# Fitting a nanobody to a bacterial YdhG-like protein

The surface considered here belongs to a bacterial YdhG-like domain-containing protein. It brings together the end of one helix, a short helical stretch near the C-terminus and the neighbouring loops, mixing prolines and other nonpolar side chains with polar and charged groups.

Target sequence: MAKRRKPWVHTPPKPAKPTVPAALRKDVEARARELVESVLKPLHVKPPPDDEGFNYIVDIGTKWYRSYFYLFATYRSPGPTALSPSFEAKFARMEYTGANRFNLAFMRHTGQWVELYSDLTVDQCLQAIKDHPSFIP

Starting nanobody sequence: EVQLVESGGGLVQPGRSLTLSCAASGFISRRAVDGWYRQAPGKQRELVAAISGRLSYYADSVKGRFTISRDNAKNSIYLQMNSLRPEDTALYYCARVQWTDDGKEFVWGQGTQVTVSS

Folding the sequences together gives this model.
């Protein structure tokens, strides 16, 4: 069979841009900070390496931008002639879609976001970020 | 290509110990993050312990009872499980995340069953 039929026959209308309620914004920030401090930093934030060569993570942070909530890692570039001492790399994105629900994506090395799950609660997003290897920074 | 094979699961009584092993085949990446995960029936898979270089993480439910370790010469990852409880019953998986020239990859093992029951 050369071509698959789509599972549904219409494209839904584009939703209005949902505004993230202030209480939800604060709740996501607080719970994500707990994940970052209790799980992600202890595993990934390393002391400076003994030698040159490889980038290493010095910090992990979070950030809202409109309806998107990001987790990102800050890397140091310790090479003997490095002219760019650090950079940030986003590794997880929660896109608010209304009604306390989110689509969850990870970052490929190519710079493309890949949506892994849709229509998750905050708890489900944070559990996946903790428990799915695609989200390891 | 990397494959992970777990072993060491079984049926044990509460309070006993088990050691899980995870043998990795393939070359050793310059950076790898290894972890043990578990999935009980009807529950989501959860991170139990992880190791990245000299750093390790343990879920609160296993701290003080479980120890993760890695032997790079054998390309193997271990989970020492002491003071086992019925709530530790699950299918245990190892996973490796590594960075290659083609980017970040991850691999799951097939799992090994641990059952803690009288």
């Amino acid at each position: 069979m050369a071509k698959r039929r789509k599972p549904w026959v219409h494209t839904p209308p584009k939703p209005a841009k949902p505004t993230v309620p202030a209480a939800l914004r604060k709740d996501v920030e607080a719970r994500a900070r707990e994940l970052v401090e209790s799980v992600l930093k202890p595993l990934h934030v390393k002391p400076p390496p003994d030698d040159e060569g490889f980038n290493y993570i010095v910090d992990i942070g979070t950030k809202w931008y409109r309806s998107y909530f990001y987790l990102f890692a800050t890397y140091r570039s310790p090479g003997p002639t490095a002219l760019s001492p650090s950079f940030e790399a986003k590794f997880a994105r929660m896109e608010y879609t209304g009604a306390n629900r989110f689509n969850l994506a990870f970052m490929r090395h190519t710079g493309q976001w890949v949506e892994l799950y849709s229509d998750l609660t905050v708890d489900q997003c944070l559990q996946a970020i903790k428990d799915h290897p695609s989200f390891i920074p | 290509e990397v494959q992970l094979v777990e072993s060491g699961g079984g049926l044990v009584q509460p309070g006993r110990s088990l050691t899980l092993s995870c043998a990795a085949s393939g070359f050793i990446s310059r950076r790898a993050v290894d972890g043990w995960y578990r999935q009980a029936p009807g529950k989501q898979r959860e991170l139990v312990a992880a190791i990245s270089g000299r750093l390790s993480y343990y879920a609160d439910s296993v701290k003080g009872r479980f120890t993760i370790s890695r032997d790079n010469a054998k390309n193997s990852i271990y989970l020492q499980m002491n003071s086992l409880r019925p709530e530790d019953t699950a299918l245990y998986y190892c996973a490796r995340v590594q960075w290659t020239d083609d980017g970040k990859e991850f691999v799951w093992g097939q799992g090994t069953q641990v059952t803690v029951s009288s």

All structures and binding effects described here are computed predictions rather than measurements. Each variant is made from the incumbent, the best design so far, and compared with it. Mutations are always in the binder, whose binding loops are CDR1, CDR2 and CDR3. Numbering runs sequentially along each chain and follows no antibody scheme.

## Variant 1

Arg54 to Ile in CDR2 is paired with Phe106 to Asn in CDR3. The starting design cannot be placed reliably on the target, so its contacts are unknown. Predicted affinity falls. The variant's placement is also uncertain, leaving the loss unexplained.

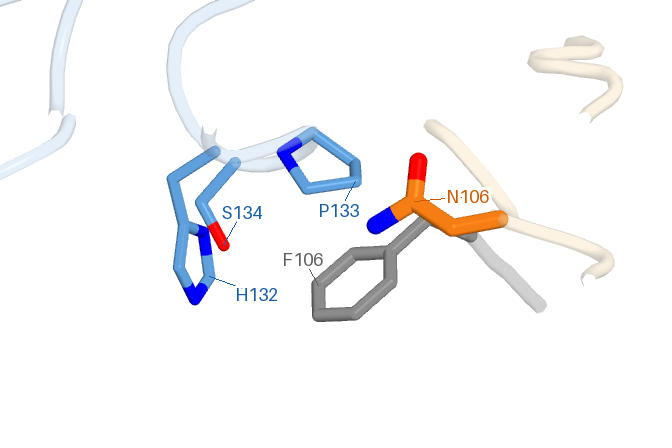
Phe106 to Asn, with the old side chain in gray, the new one in orange and target His132, Pro133 and Ser134 in blue. These views use one predicted model apiece and draw its polar contacts as dashes; the text follows the consensus of the predictions, so the two can differ.

## Variant 2

Leu55 to Trp enlarges a CDR2 side chain, while Phe106 to Tyr adds a hydroxyl. Neither original residue has known partners. The pair is predicted to be damaging. Extra bulk may be unwelcome, but there is no dependable model of the complex to confirm it.

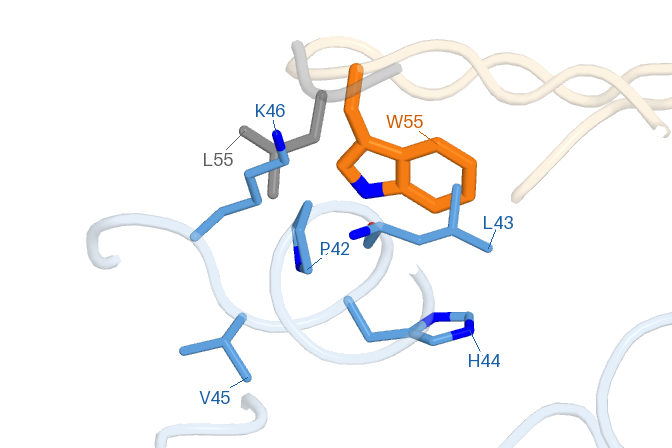
Leu55 to Trp, with target Pro42 through Lys46.

## Variant 3

Val33 to Tyr in CDR1 and Ala50 to Asp in CDR2 replace small nonpolar groups with a ring and a charge. This variant is expected to be a weaker binder. Its contacts are unresolved, and either mutation could be responsible.

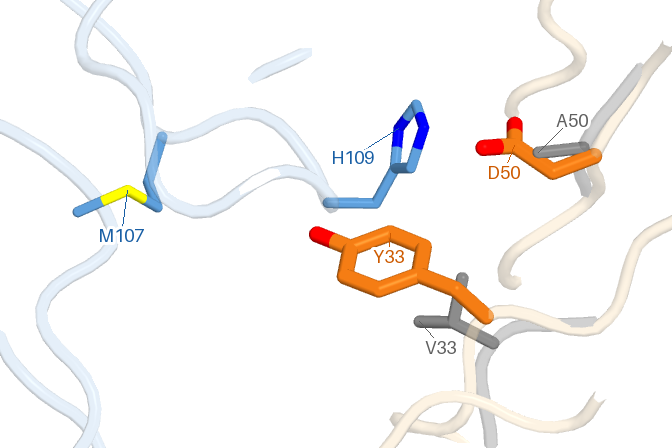
Val33 to Tyr and Ala50 to Asp near target Met107 and His109, with the old binder overlaid on the new pose.

## Variant 4

Tyr57 to Glu exchanges a CDR2 aromatic ring for a flexible acid. Predicted affinity decreases. Losing the ring or gaining the charge may be costly, though neither design is positioned well enough to say which.

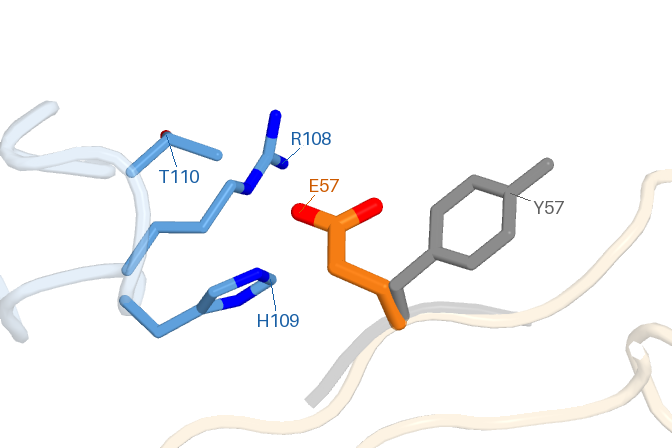
Tyr57 to Glu near target Arg108, His109 and Thr110, with the old binder overlaid on the new pose.

## Variant 5

Tyr57 to Val and, in CDR3, Lys104 to Ile introduce branched hydrocarbon side chains. The combination is predicted to be damaging, and no trustworthy contacts are available to explain why.

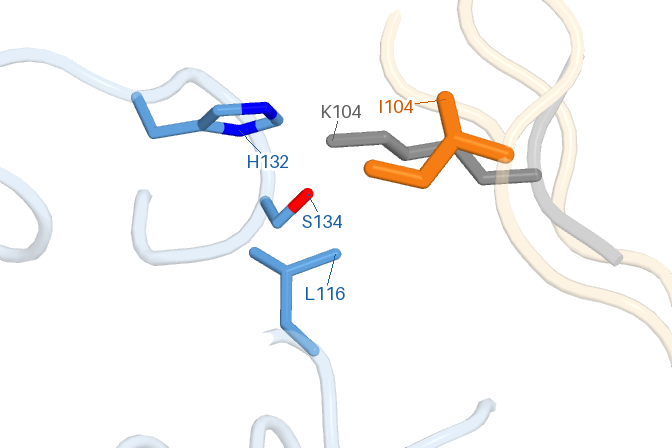
Lys104 to Ile near target Leu116, His132 and Ser134, with the old binder overlaid on the new pose.

## Variant 6

Ser52 to Tyr and Arg54 to Tyr put aromatic rings into CDR2. Predicted affinity falls, so the starting design remains the incumbent. The binding geometry is still undefined, as is the cause of the loss.

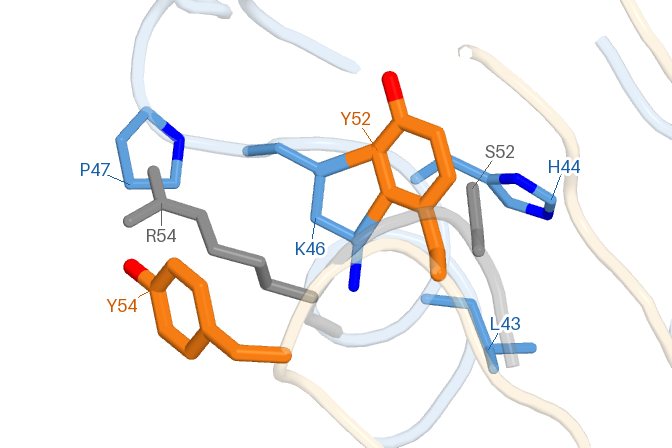
Ser52 to Tyr and Arg54 to Tyr, with target Leu43, His44, Lys46 and Pro47.

## Variant 7

Phe106 to Val shrinks a CDR3 residue of unknown contacts while keeping it nonpolar. Predicted affinity rises, and this variant becomes the incumbent.

The nanobody now takes a well-defined position, with its Val106 resting against target Pro133. A proline ring offers a small hydrocarbon surface, which valine can probably cover without the crowding a phenyl ring might cause. The earlier results with polar Asn and bulky Tyr fit this reading, although each came with another mutation.

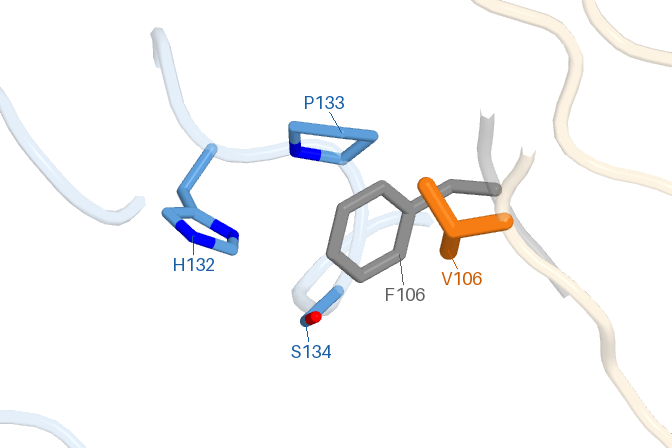
Phe106 to Val, with target His132, Pro133 and Ser134.

## Variant 8

Leu55 to Phe accompanies Trp99 to Lys in CDR3. In the incumbent, the leucine lies against target Leu43 and Lys46, and the tryptophan against target Pro137. The result is expected to be a weaker binder, and its placement becomes uncertain. Crowding in CDR2 or removal of the broad tryptophan ring could each account for this.

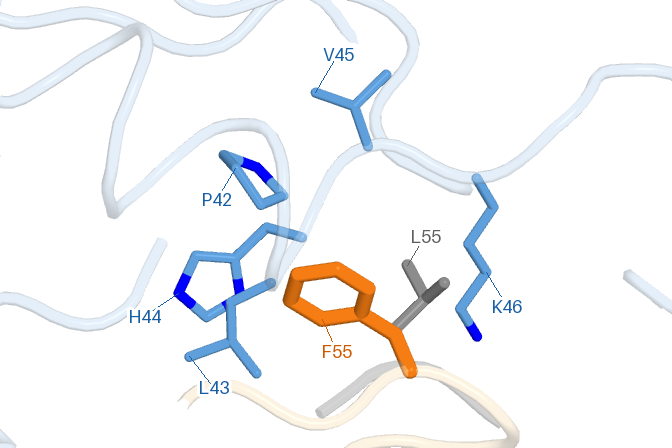
Leu55 to Phe near target Pro42 through Lys46, with the variant overlaid on the incumbent's pose.

## Variant 9

Val33 to Ile is combined with Val106 to Thr. The first valine contacts target His44 and Ile136, and the second target Pro133. Predicted affinity falls sharply, and no reliable complex emerges. Isoleucine may overfill a snug site, or threonine, though shaped like valine, may put a hydroxyl where a methyl is needed.

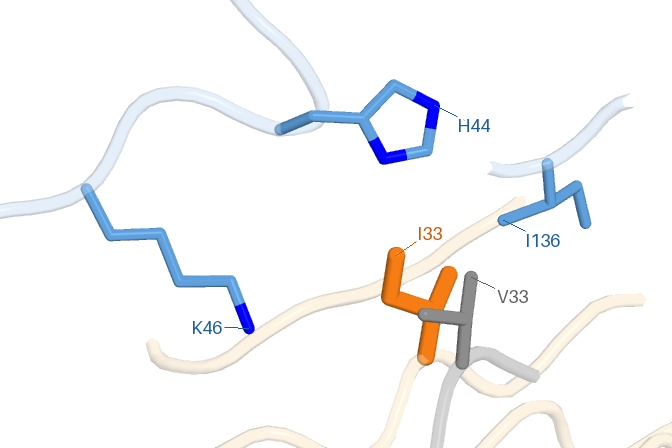
Val33 to Ile, with target His44, Lys46 and Ile136.

## Variant 10

Lys104 to Ser shortens a residue that hydrogen-bonds to the backbone of target Ser134 and Ile136. This single mutation is predicted to be severely damaging. The new contacts cannot be assigned, but serine is probably too short to reach the backbone oxygens available to lysine's terminal amino group.

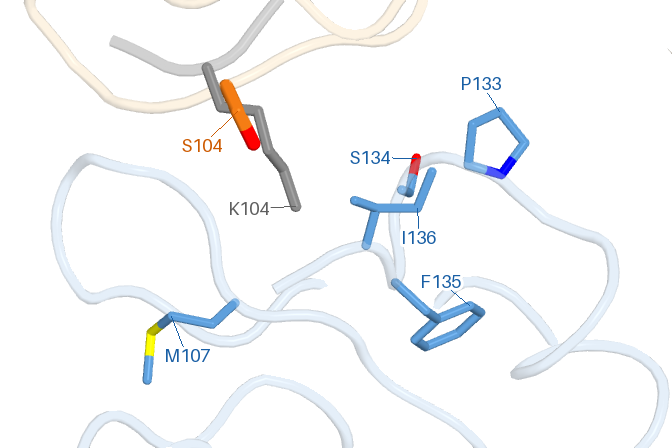
Lys104 to Ser near target Met107 and Pro133 through Ile136, with the variant overlaid on the incumbent's pose.

## Variant 11

Ile51 to Phe and Leu55 to Asn both alter CDR2. The isoleucine only grazes target Leu43, while the leucine sits against target Leu43 and Lys46. Predicted affinity increases, and both mutations join Val106 in the incumbent.

Binder Asn55 keeps contact with target Leu43 and adds hydrogen bonds to the backbone of target Pro42, Leu43 and Val45. Binder Phe51 remains marginal, and binder Lys104 now also leans on target Ser134. The end of a helix exposes carbonyl groups that suit an amide donor, so asparagine is the likelier contributor, though it is not tested alone.

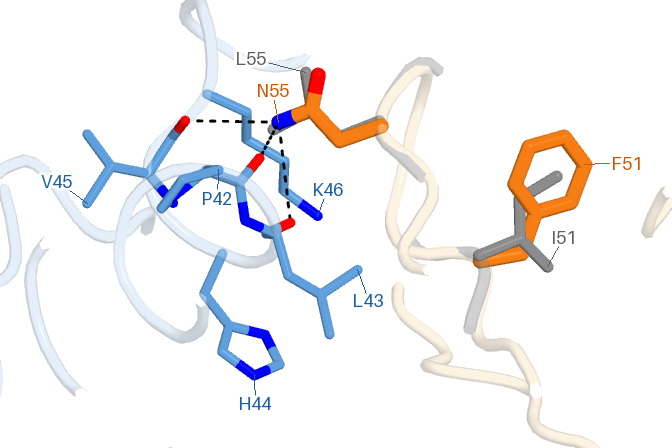
Leu55 to Asn and Ile51 to Phe, with target Pro42 through Lys46.

## Variant 12

Val33 to Gln comes with Gly103 to Tyr in CDR3. The valine meets target His44 and Ile136, and the glycine brushes target His109. Predicted affinity decreases steeply, leaving no clear binding arrangement. A longer, polar side chain may fit poorly against the target isoleucine, or the loop may need glycine's flexibility.

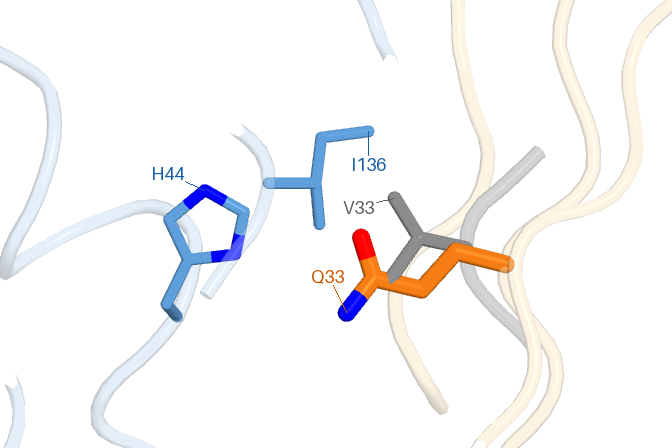
Val33 to Gln, with target His44 and Ile136.

## Variant 13

Gly53 to Asn in CDR2 is paired with Val97 to Leu in CDR3. The glycine just reaches target Lys46, while the valine nestles against target Pro133 and Ile136. This variant is expected to be a much weaker binder, and its position on the target is unresolved. Both mutations add volume, so crowding at either site is plausible.

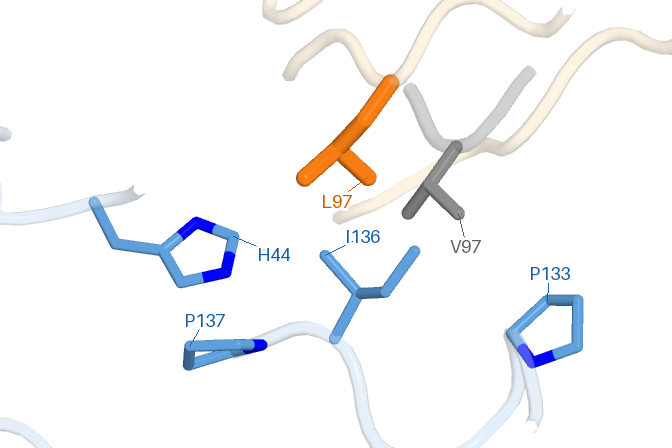
Val97 to Leu, with target His44, Pro133, Ile136 and Pro137.

## Variant 14

Phe51 to Ile restores the starting residue, and Ser52 to Arg lengthens its neighbour. The phenylalanine skims target Leu43, while the serine contacts that leucine and hydrogen-bonds to target Lys46. The pair is predicted to be highly advantageous and is carried forward.

Binder Arg52 lies along target Leu43 and His44, hydrogen-bonding to that histidine and to the backbone of target Pro137. Binder Arg31 gives up its own bond to that proline, escapes the nearby positive charge of target Lys46 and settles against target Phe54. Since binder Ile51 hardly contacts the target, the gain probably reflects the new arginine bridging the helix end and the C-terminus, perhaps helped by reduced repulsion.

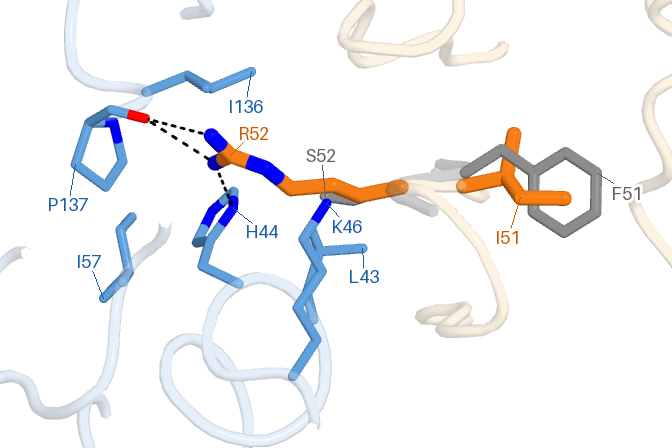
Ser52 to Arg and Phe51 to Ile, with target Leu43, His44, Lys46, Ile57, Ile136 and Pro137.

## Variant 15

Arg30 to Lys keeps the charge of a CDR1 residue that forms a salt bridge with target Glu52. The mutation is predicted to be tolerated, with essentially no change, and the incumbent is retained. Lysine loses the bridge and only brushes target Asp51, suggesting that this ion pair contributes little.

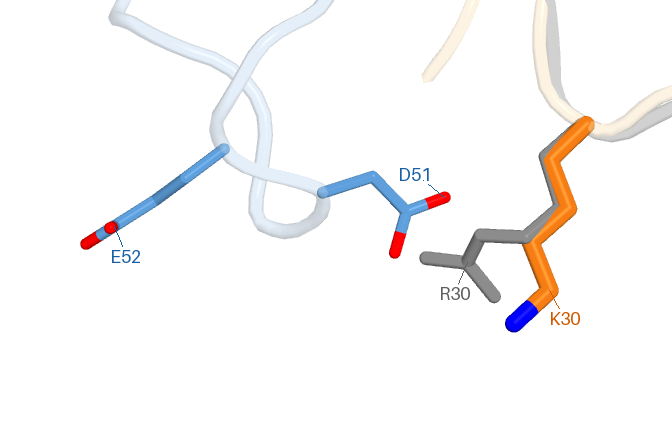
Arg30 to Lys, with target Asp51 and Glu52.

## Variant 16

Arg52 to Leu replaces the residue spanning target Leu43, His44 and Pro137. Predicted affinity falls a long way.

Leucine makes only glancing contact with target Leu43 and His44, and its side chain cannot hydrogen-bond. Binder Tyr57 also parts from target Leu43. New contacts from binder Arg30, Arg31 and Val33, to target Phe54, Pro137 and His44 respectively, do not compensate. This isolated change supports the inference that arginine's reach and donor groups matter here.

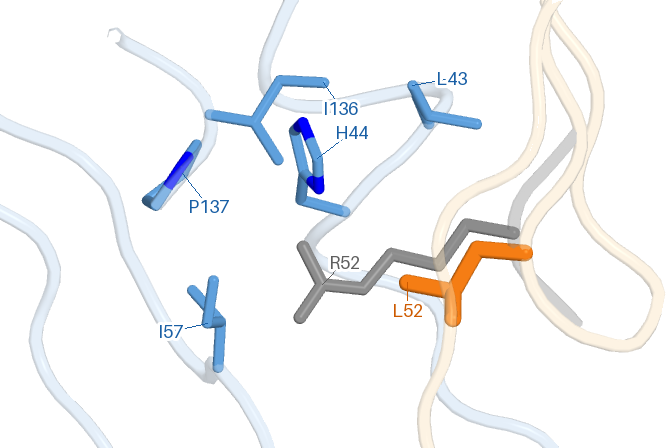
Arg52 to Leu, with target Leu43, His44, Ile57, Ile136 and Pro137.

## Variant 17

Arg52 to Leu is combined with Asn55 to Ser. The arginine hydrogen-bonds to target His44 and Pro137, and the asparagine to the backbone of target Pro42, Leu43 and Val45. A far weaker binder is expected.

The leucine now contacts target Lys46 and the serine target Leu43, but neither keeps those hydrogen bonds, although binder Arg31 regains its bond to target Pro137. Lost polar contacts are the likely cause. Because the leucine mutation alone is predicted to be so damaging, serine's share is unknown.

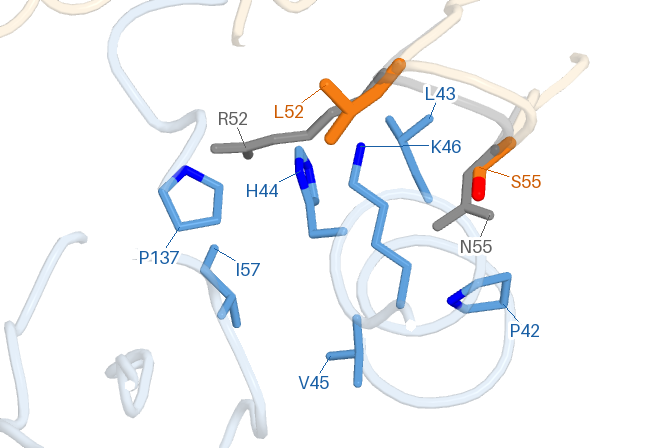
Arg52 to Leu and Asn55 to Ser, with target Pro42 through Lys46, Ile57 and Pro137.

## The resulting design

Variant 14 is the best overall, with a confidently modelled interface and far higher predicted affinity than the start. Its net mutations are Ser52 to Arg, Leu55 to Asn and Phe106 to Val.

Final nanobody sequence: EVQLVESGGGLVQPGRSLTLSCAASGFISRRAVDGWYRQAPGKQRELVAAIRGRNSYYADSVKGRFTISRDNAKNSIYLQMNSLRPEDTALYYCARVQWTDDGKEVVWGQGTQVTVSS

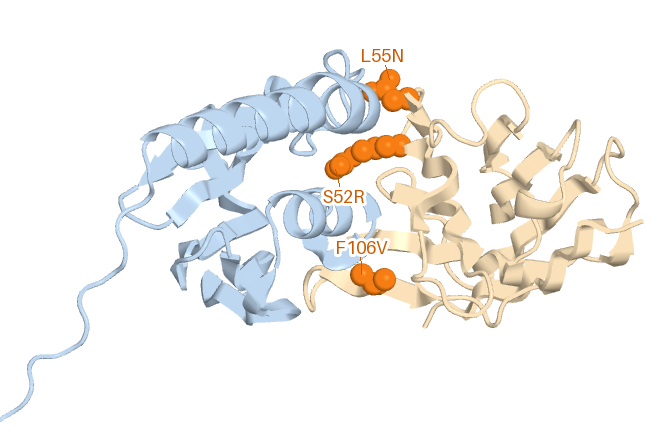
The whole final complex, with the target in pale blue, the binder in pale orange and side chains that differ from the start as orange spheres.

## What this target wants from a binder

Near the target's C-terminus, the predictions favor closely fitted nonpolar side chains. Binder Val97 and Val106, with framework Tyr37 and Trp108, surround target Pro133. Binder Val33 and Val97 meet target Ile136, and binder Trp99 covers target Pro137.

They also favor donors that reach exposed target backbone: binder Asn55 at the helix end, and the long Arg52 and Lys104 at the C-terminal segment. That arginine also engages target His44, while binder Ala50 and Tyr57 add packing around target Leu43. Binder position 30 is more forgiving, accepting Arg or Lys.

The clearest predicted penalties come from shortening binder Arg52 to Leu or Lys104 to Ser, and position 106 fares better with Val than with Phe. Added bulk or polarity at the interface valines also appears best avoided, although most of that evidence comes from paired mutations.